Designing an antibody Fv against the toxin RelE

The target was the bacterial addiction module toxin RelE: MNYDIKTTASFDKEAKRLSKHYVSFKNDYEILLDELSSNPQLGTDLGNGLRKIRMKIASKGKGKSGGARVISFTVIASAQDAVLNLLLIYDKSERSSISKKELEDLLRKNGFI

The starting antibody Fv had this sequence: VH: QVQLQQSDAELVKPGASVKISCKASGYTRTIAIFHWAKQKPEQGLEWIGYIFLQLGLIKYNEKFKGKATLTADKSSSTAYMQLNSLTSEDSAVYFCKRAGQRHWGQGTTLTVSS VL: DIQMTQSPASLSVSVGETVTITCRASENIDEYLAWYQQKQGKSPQLLVYAASKLADGVPSRFSGSGSGTQYSLKINSLQSEDFGSYYCQHTSDDYSTFGGGTRLEIK

Predicted complex (target, then binder):
């Protein structure tokens, strides 16, 4: 299975905000991309193709558990190809979790349901 | 698998400019973080800079400010590097690398000869 | 600018030997360090990211370690396909640099 990584407008907006807030953000994001390319099933399975992925933000000094969370959605495009869609990123210190309703709204907003 | 395809080798005169492309091709077309590096014959790698268009971030090695200009086109998943005011010191192979991919582009050989 | 001092510059070894390549950064780089392999005439490819994590498809005989300013790439039981050049690279928000490289040659 060949994976590629895409981002949504919702993800890009929040990533941009966090990158202005945390000086290490770009470097930590590059590490996450390398991790995902090596392990596309990284993180916690939320069901229905959704996963929650922990991302370190080094300038926070709290490790992965205290960093950011990325919500991904996997789309199987063919027998050999899949796309890992990064739907949202959020700072764990600003919110602790994301509701099922919000996840459904994100999927709908991006045309996946 | 997504692959990086760089533009063909260039032979140019001093003082000219060139624009080298790096296209992400394959099943999915997205723009991401692209790094560029220079390698002279029988020498090591030298980092030029990166472009992260989605975050509005472009950074350069100080040695290449004014020499290199990085741009990208999200719709075609292509990164570009323009090199200005070329001299023989700019003769090298230039590589692009996309974050999250193990393999770099194949390299673009630039020869600047009087 | 963070300087990367890579050693040795070259190394002549036999198949089956264990090799250690080191990189020293002029200041703390917090494990933002990658290792690349470049075979002669080819483009580089990623071996290790985040100082110690193997890229997909890299054999387990490769390992990265280190923290702060000191980092190492170790190749256990060297194979004939492992000969070539090796580079470390740090990354940061403002810029990046490569080490000077290590050429690994057949004894």
């Amino acid at each position: 299975m060949n994976y590629d990584i895409k981002t949504t407008a919702s993800f890009d907006k929040e990533a941009k905000r966090l990158s202005k807030h945390y000086v290490s953000f770009k470097n930590d994001y590059e590490i996450l991309l390398d991790e995902l390319s090596s392990n596309p099933q990284l993180g916690t399975d939320l069901g229905n193709g959704l996963r929650k992925i922990r991302m370190k933000i080094a300038s926070k000094g709290k490790g992965k558990s205290g960093g950011a969370r990325v919500i991904s959605f996997t789309v199987i495009a063919s027998a050999q190809d899949a796309v890992l869609n990064l739907l949202l990123i959020y700072d764990k210190s600003e919110r602790s979790s994301i509701s099922k309703k919000e996840l459904e709204d994100l999927l709908r907003k991006n045309g996946f349901i | 698998q997504v692959q990086l395809q760089q533009s063909d080798a260039e032979l140019v005169k001093p003082g000219a400019s060139v624009k080298i492309s790096c296209k992400a091709s394959g099943y999915t077309r997205t723009i991401a973080i692209f790094h560029w590096a220079k390698q002279k014959p029988e020498q090591g790698l030298e980092w030029i800079g990166y472009i992260f268009l989605q975050l509005g971030l472009i950074k350069y090695n100080e040695k290449f400010k004014g020499k290199a200009t990085l741009t990208a086109d999200k719709s075609s998943s292509t990164a570009y590097m323009q090199l200005n005011s070329l001299t023989s010191e700019d003769s090298a192979v230039y590589f692009c690398k996309r974050a999250g991919q193990r393999h770099w582009g194949q390299g673009t050989t630039l020869t600047v000869s009087s | 600018d963070i300087q990367m001092t890579q050693s040795p510059a070259s190394l002549s070894v036999s198949v089956g030997e264990t090799v250690t390549i080191t990189c020293r950064a002029s200041e703390n780089i917090d494990e933002y360090l990658a290792w690349y392999q470049q075979k002669q005439g080819k483009s580089p490819q990623l071996l290790v990211y985040a100082a110690s994590k193997l890229a997909d498809g890299v054999p387990s005989r490769f390992s990265g370690s280190g923290s702060g300013t000191q980092y190492s790439l170790k190749i256990n039981s060297l194979q004939s396909e492992d000969f070539g050049s090796y580079y470390c690279q740090h990354t940061s928000d403002d810029y990046s640099t490569f080490g000077g490289g290590t050429r690994l040659e057949i004894k």

Antibody residues are marked HC (heavy chain) or LC (light chain) and numbered sequentially along each chain; unmarked residues belong to the target. All structures and changes in binding were computed, and none was confirmed by measurement.

The site centred on a helical stretch from Lys26 to Ser38, rich in acidic residues. The HC loops met Lys26, Tyr29, Glu30, Asp34 and Ser37, and extended to a neighbouring helix at Asp12, Ala15 and Lys16 and a strand at Asp4. The LC covered Asn27, Asp28, Ile31, Glu35 and Ser38. Each design was made from the incumbent, the best sequence so far, and compared with it.

Design 1. With LC serine 92 to tyrosine, predicted affinity held steady. The serine in CDR-L3 had only grazed Asn27. The tyrosine gained a backbone hydrogen bond to it, while HC Val2 lost contact with Asp4. The starting sequence remained the incumbent.

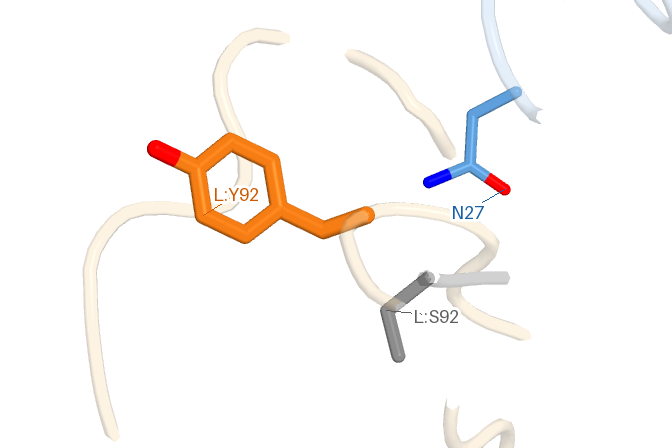
LC serine 92 to tyrosine beside Asn27, with the old side chain gray, the new one orange and the target blue. Dashes in these pictures mark polar contacts in a single prediction; only those that persist from model to model count as bonds in the text.

Design 2. Under HC alanine 99 to tryptophan and LC serine 92 to asparagine, the predicted interaction was strongly disfavoured. No reliable complex emerged, and the pair was dropped. HC Ala99 in CDR-H3 had packed against Glu30, where an indole ring may not fit, though neither mutation was tested alone.

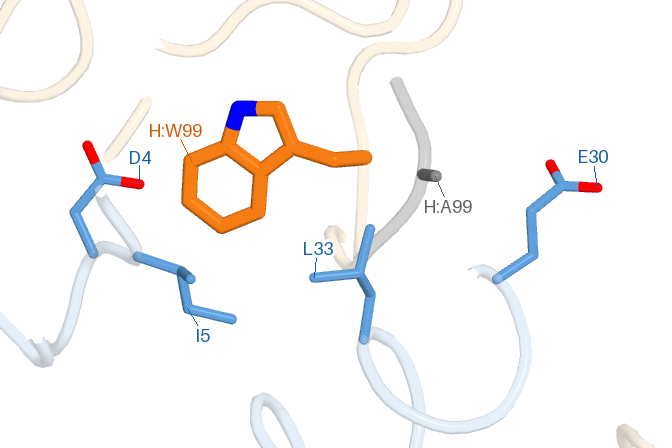
HC alanine 99 to tryptophan, overlaid on the earlier pose, near Asp4, Glu30 and Leu33.

Design 3. The mutant combining HC phenylalanine 52 to threonine and HC leucine 55 to arginine looked, in the prediction, like a long step backward. Its placement was uncertain, and it was discarded. In CDR-H2, the phenylalanine had rested on Lys26 and Tyr29, and the leucine on Ala15 and Lys16. Losing the ring or bringing positive charge near those lysines could each have hurt.

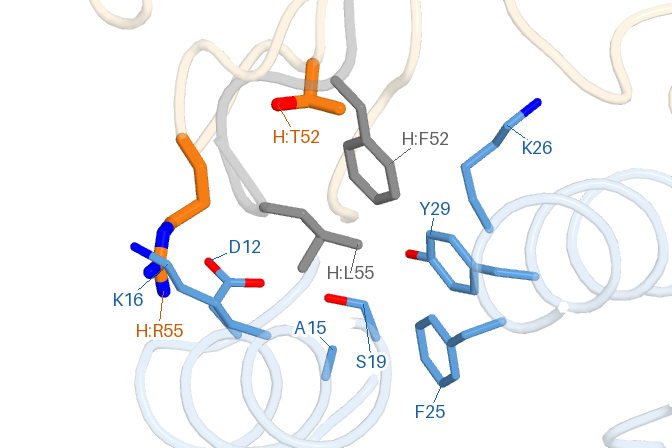
HC phenylalanine 52 to threonine and leucine 55 to arginine, overlaid on the earlier pose, near Lys16, Lys26 and Tyr29.

Design 4. With HC leucine 53 to proline, the binder was predicted to grip the target better. Neither residue touched the target consistently, and packing was lost between HC Tyr27 and Val83 and between LC Tyr32 and Asp28. The contacts did not explain the gain, although proline restricts the backbone and may have steadied CDR-H2. This became the incumbent.

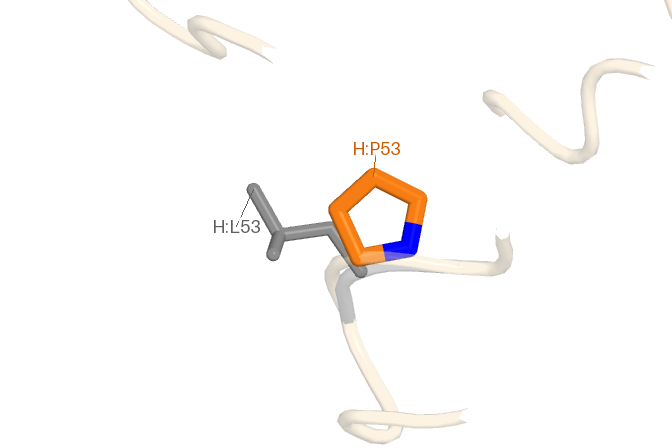
HC leucine 53 to proline, with no target residue close enough to draw.

Design 5. Put simply, HC glutamine 54 to glutamate was predicted to make the binder stick more tightly. Both side chains packed against Asp12. An acid beside another acid would not normally help, and the contacts left the result unexplained. The glutamate was carried forward with the proline.

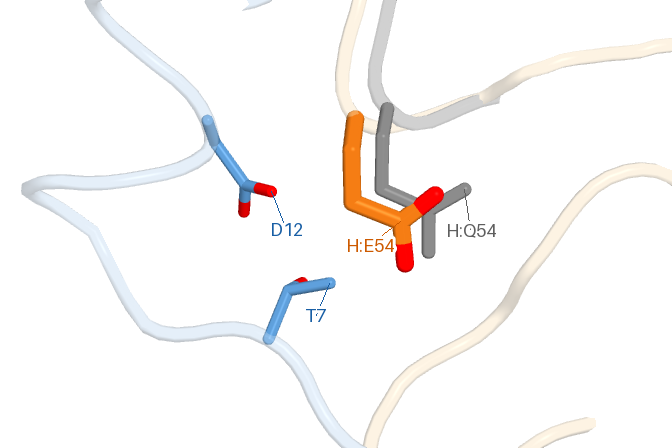
HC glutamine 54 to glutamate beside Thr7 and Asp12.

Design 6. For the HC glycine 100 to leucine variant, predicted affinity declined sharply. The glycine in CDR-H3 had hydrogen bonded to Ser37 through its backbone, whereas the mutant found no dependable position on the target. Having no side chain probably let the loop lie close against the helix. Glycine stayed.

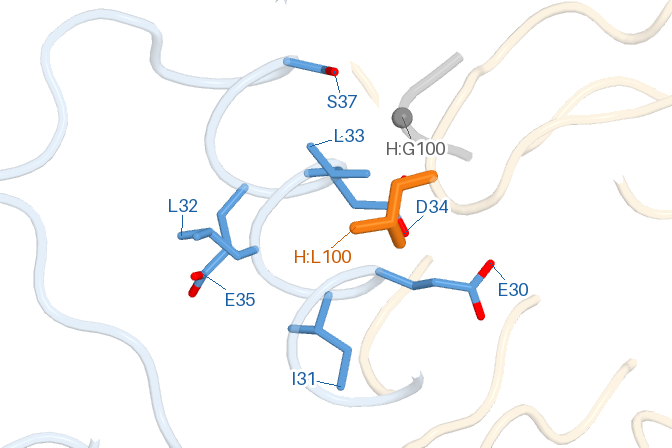
HC glycine 100 to leucine, overlaid on the earlier pose, near Leu33, Asp34 and Ser37.

Design 7. Under HC isoleucine 33 to leucine, the modelled interaction was essentially unaffected. The isoleucine in CDR-H1 had touched Lys26, Tyr29 and Glu30, and the leucine kept only Glu30. HC Ala99 also lost Glu30, but HC Leu55 and HC Leu57 picked up Lys26, perhaps compensating. The incumbent stood.

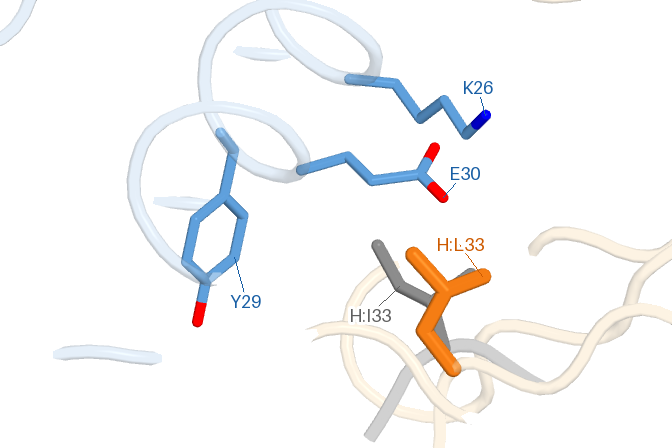
HC isoleucine 33 to leucine beside Lys26, Tyr29 and Glu30.

Design 8. HC leucine 57 to phenylalanine with HC glycine 100 to aspartate looked like a major predicted setback. The complex could not be modelled with confidence, and neither mutation was kept. The leucine had no stable contact in the incumbent. The aspartate was the likelier culprit, since it added bulk and negative charge near Asp34.

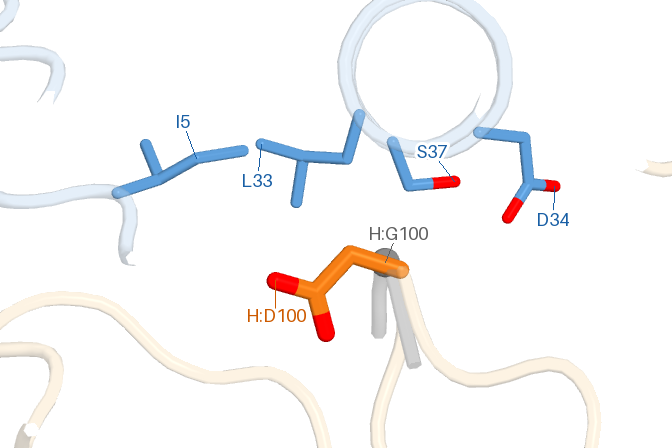
HC glycine 100 to aspartate near Leu33, Asp34 and Ser37.

Design 9. With LC isoleucine 29 to threonine and LC glutamate 31 to arginine, the binder gripped the target better in the prediction. Neither original CDR-L1 residue had a lasting contact, nor did the threonine. The arginine formed a salt bridge with Asp28 and packed on Ile31 and Lys56. Reversing the charge beside Asp28 plausibly outweighed repulsion from Lys56 and the loss of a backbone hydrogen bond between LC Thr91 and Asn27. The two mutations were never separated, and both entered the incumbent.

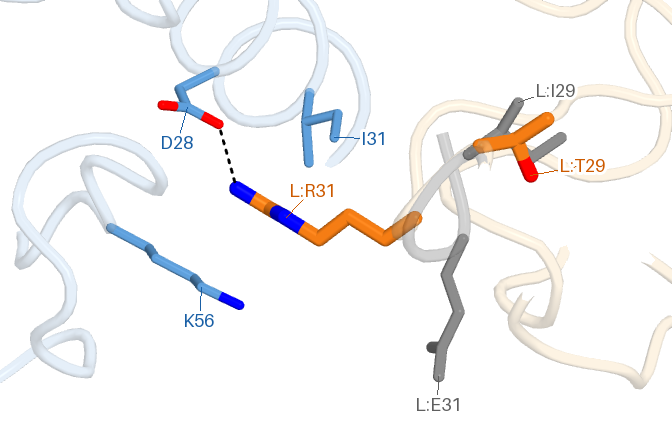
LC isoleucine 29 to threonine and glutamate 31 to arginine, with Asp28, Ile31 and Lys56.

Design 10. Together, HC threonine 30 to asparagine and HC glycine 100 to leucine were expected to make the binder stick far less tightly. The threonine had packed on Lys6, and the glycine backbone had bonded to Asp34 and Ser37. No convincing arrangement replaced these contacts, and the pair was rejected. The leucine had been damaging alone, so little could be learned about the asparagine.

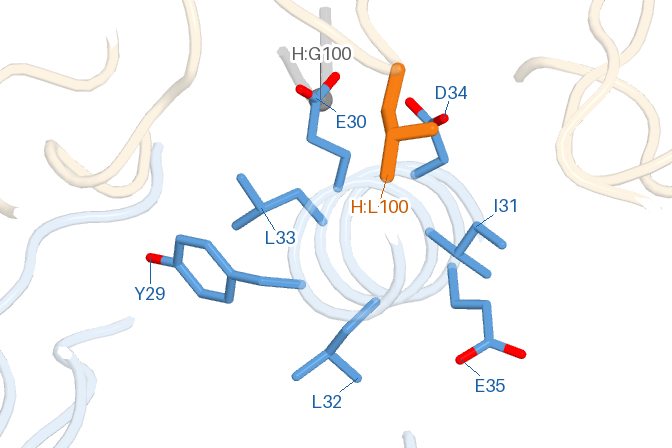
HC glycine 100 to leucine, overlaid on the earlier pose, near Glu30, Leu33 and Asp34.

Design 11. For HC alanine 99 to arginine with LC tyrosine 32 to leucine, computed affinity fell steeply. The binding mode was unresolved, and the incumbent stood. The tyrosine had packed along Asn27, Asp28 and Ile31 and hydrogen bonded to Asp28, a bond leucine's side chain cannot make. Arginine might have complemented Glu30 in charge but, like tryptophan, may have been too large. Either mutation could have been responsible.

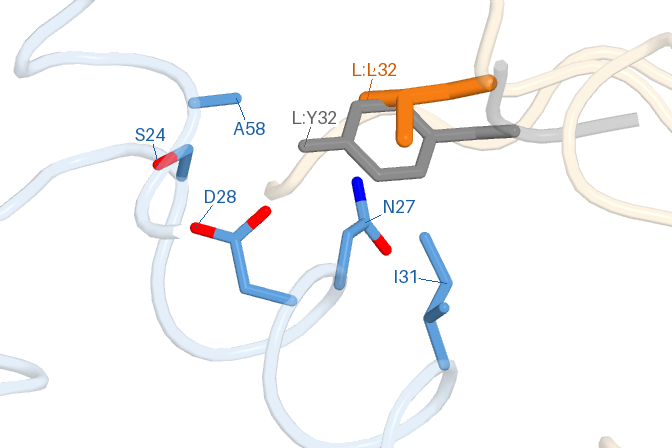
LC tyrosine 32 to leucine beside Asn27, Asp28 and Ile31.

Design 12. Under HC threonine 28 to isoleucine and LC aspartate 93 to glutamate, predicted binding was little changed. The threonine had hydrogen bonded to Asp4, which the isoleucine merely brushed. The longer LC acid traded a faint contact with Asn27 for packing on Val23, and HC Tyr27 lost Val83. These shifts may have been minor or may have cancelled. Neither mutation was retained.

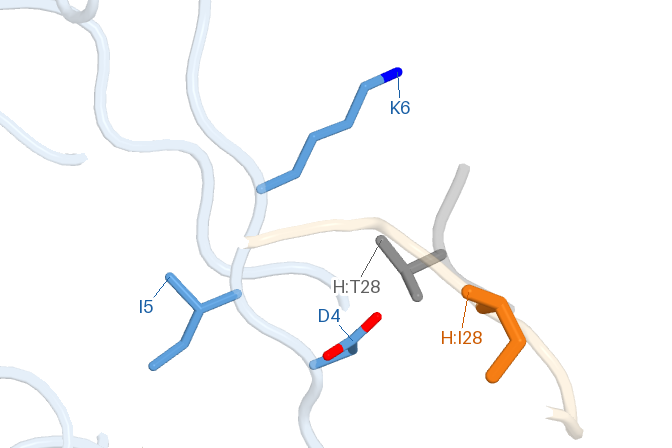
HC threonine 28 to isoleucine near Asp4, Ile5 and Lys6.

Design 13. The HC glycine 100 to leucine mutant, now made alone on the current incumbent, looked like a large step backward in predicted binding. Where the glycine had bonded to Asp34 and Ser37, there was again no trustworthy fit. The mutations adopted in CDR-L1 had not rescued it, and it was set aside.

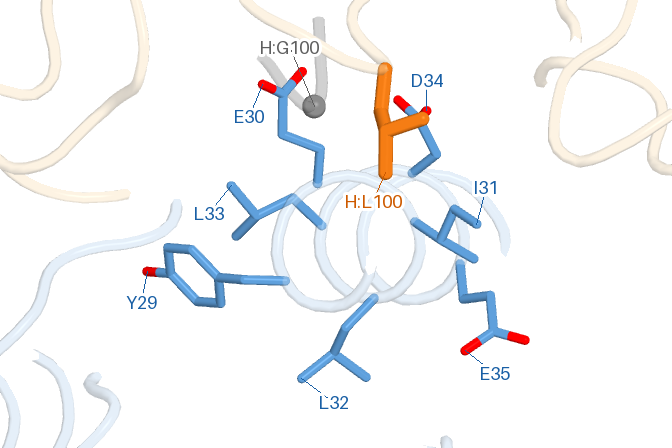
HC glycine 100 to leucine, overlaid on the earlier pose, beside the helix from Tyr29 to Glu35.

Design 14. With HC glutamate 54 to leucine and HC leucine 55 to phenylalanine, the predicted grip was much worse. The new leucine still packed on Asp12, and the phenylalanine kept Ala15 and Lys16 while reaching Ser19. However, HC Arg98 lost its salt bridge to Asp4, and HC Tyr27 lost Val83. A bulkier, greasier loop tip may have shifted the antibody, so extra local contact was no guarantee of a gain. The pair was discarded.

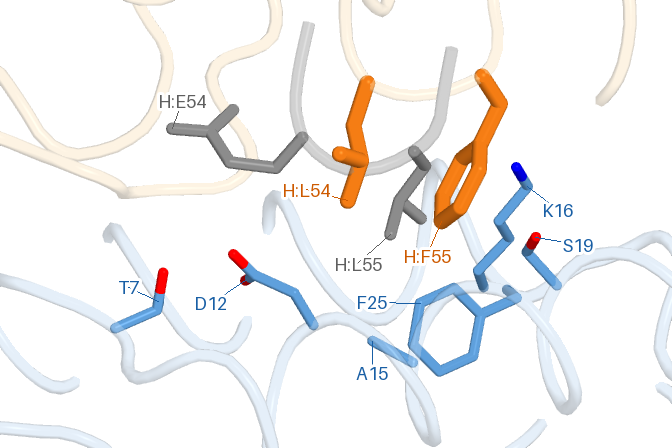
HC glutamate 54 to leucine and leucine 55 to phenylalanine, near Asp12, Ala15, Lys16 and Ser19.

Design 15. In the model, HC phenylalanine 52 to leucine and HC glycine 100 to isoleucine made the binder stick much less tightly. It had no well-defined orientation and was dropped. Branched isoleucine probably crowded the approach to Asp34 and Ser37, as leucine seemed to, which obscured any cost of removing the ring from Lys26 and Tyr29.

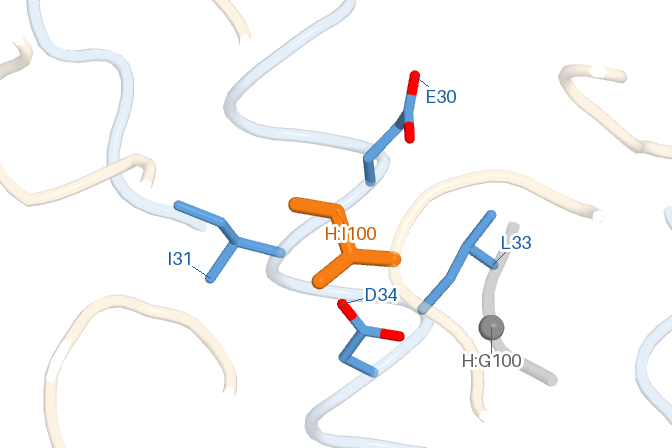
HC glycine 100 to isoleucine, overlaid on the earlier pose, near Glu30, Leu33 and Asp34.

Design 16. For the HC arginine 29 to serine variant, predicted affinity stayed level. The arginine had made no consistent contact, while the serine hydrogen bonded to Asp4 through backbone and side chain. Exposed hydrogen bonds often gain little over those made with water, which may have applied here. The incumbent was unchanged.

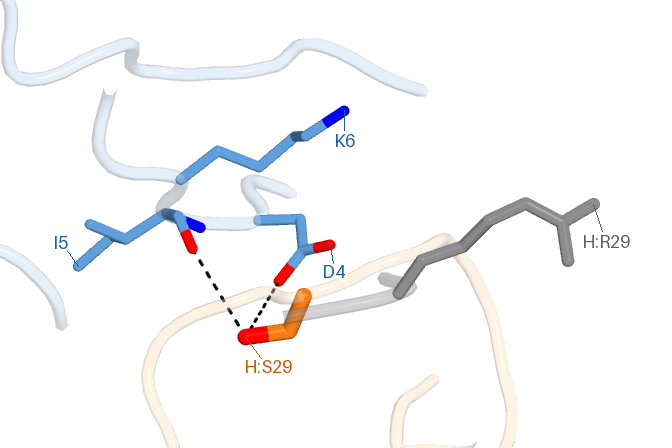
HC arginine 29 to serine near Asp4, with the old binder overlaid on the new pose.

Design 17. Under HC leucine 55 to aspartate and LC alanine 50 to tryptophan, the computed interaction was heavily disfavoured. No credible complex formed, and both were rejected. Aspartate removed the hydrophobic surface that had met Ala15 and Lys16, while tryptophan may have crowded Ile31, on which the CDR-L2 alanine had packed. Their effects could not be separated.

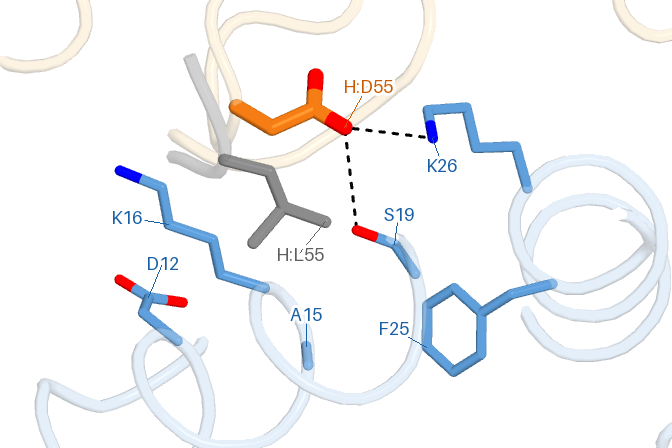
HC leucine 55 to aspartate near Ala15, Lys16 and Phe25.

Design 18. The HC glutamine 101 to isoleucine mutant looked like a step backward in predicted affinity. Neither residue held a target contact. HC Ala99 gained Leu33 and LC Thr91 regained its bond to Asn27, but the HC Arg98 salt bridge to Asp4, the HC Gly100 bond to Ser37 and HC Tyr27 packing on Val83 disappeared. This suggested an indirect disturbance of CDR-H3, and glutamine stayed.

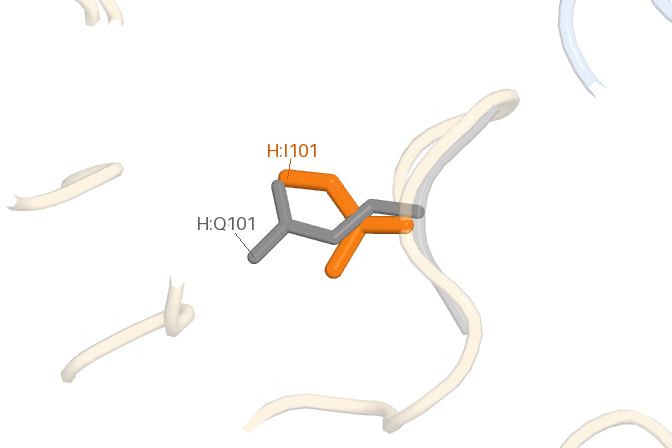
HC glutamine 101 to isoleucine, with no target residue close enough to draw.

The best design overall was design 9, carrying HC leucine 53 to proline, HC glutamine 54 to glutamate, LC isoleucine 29 to threonine and LC glutamate 31 to arginine. Its interface was modelled confidently, and its predicted binding was far better than that of the starting antibody.

Its sequence was: VH: QVQLQQSDAELVKPGASVKISCKASGYTRTIAIFHWAKQKPEQGLEWIGYIFPELGLIKYNEKFKGKATLTADKSSSTAYMQLNSLTSEDSAVYFCKRAGQRHWGQGTTLTVSS VL: DIQMTQSPASLSVSVGETVTITCRASENTDRYLAWYQQKQGKSPQLLVYAASKLADGVPSRFSGSGSGTQYSLKINSLQSEDFGSYYCQHTSDDYSTFGGGTRLEIK

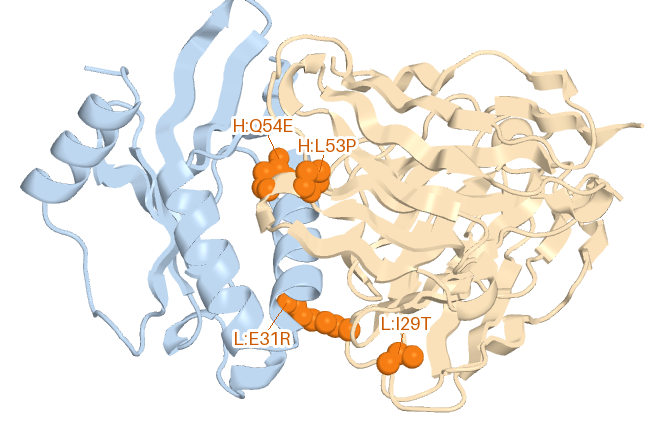
The final complex, with the target pale blue, the binder pale orange and the mutated side chains as orange spheres.

Against RelE, the predictions favoured a CDR-H3 that lay close to the helix, with glycine at HC 100 bonding to Asp34 and Ser37 and, less certainly, a small residue at HC 99. They favoured positive partners for the target's acids: HC Arg98 for Asp4, LC Arg31 for Asp28 and LC Lys53 for Glu35. HC His35 supplied a hydrogen bond to Glu30, and LC Tyr32 one to Asp28. Aromatic and aliphatic packing came from HC Phe52 on Lys26 and Tyr29, HC Leu55 on Ala15 and Lys16, and LC Tyr49 and LC Ala50 on Ile31, with either isoleucine or leucine serving at HC 33. Proline at HC 53 and glutamate at HC 54 were preferred for reasons the contacts did not reveal.

The predictions argued most clearly against adding a side chain at HC 100, and also against isoleucine at HC 101. Bulk at HC 99 or LC 50, and replacement of HC Phe52, HC Leu55 or LC Tyr32, appeared only in unfavourable pairs and so warranted more tentative caution. Extra hydrogen bonds to Asp4 or Asn27 brought no predicted benefit by themselves.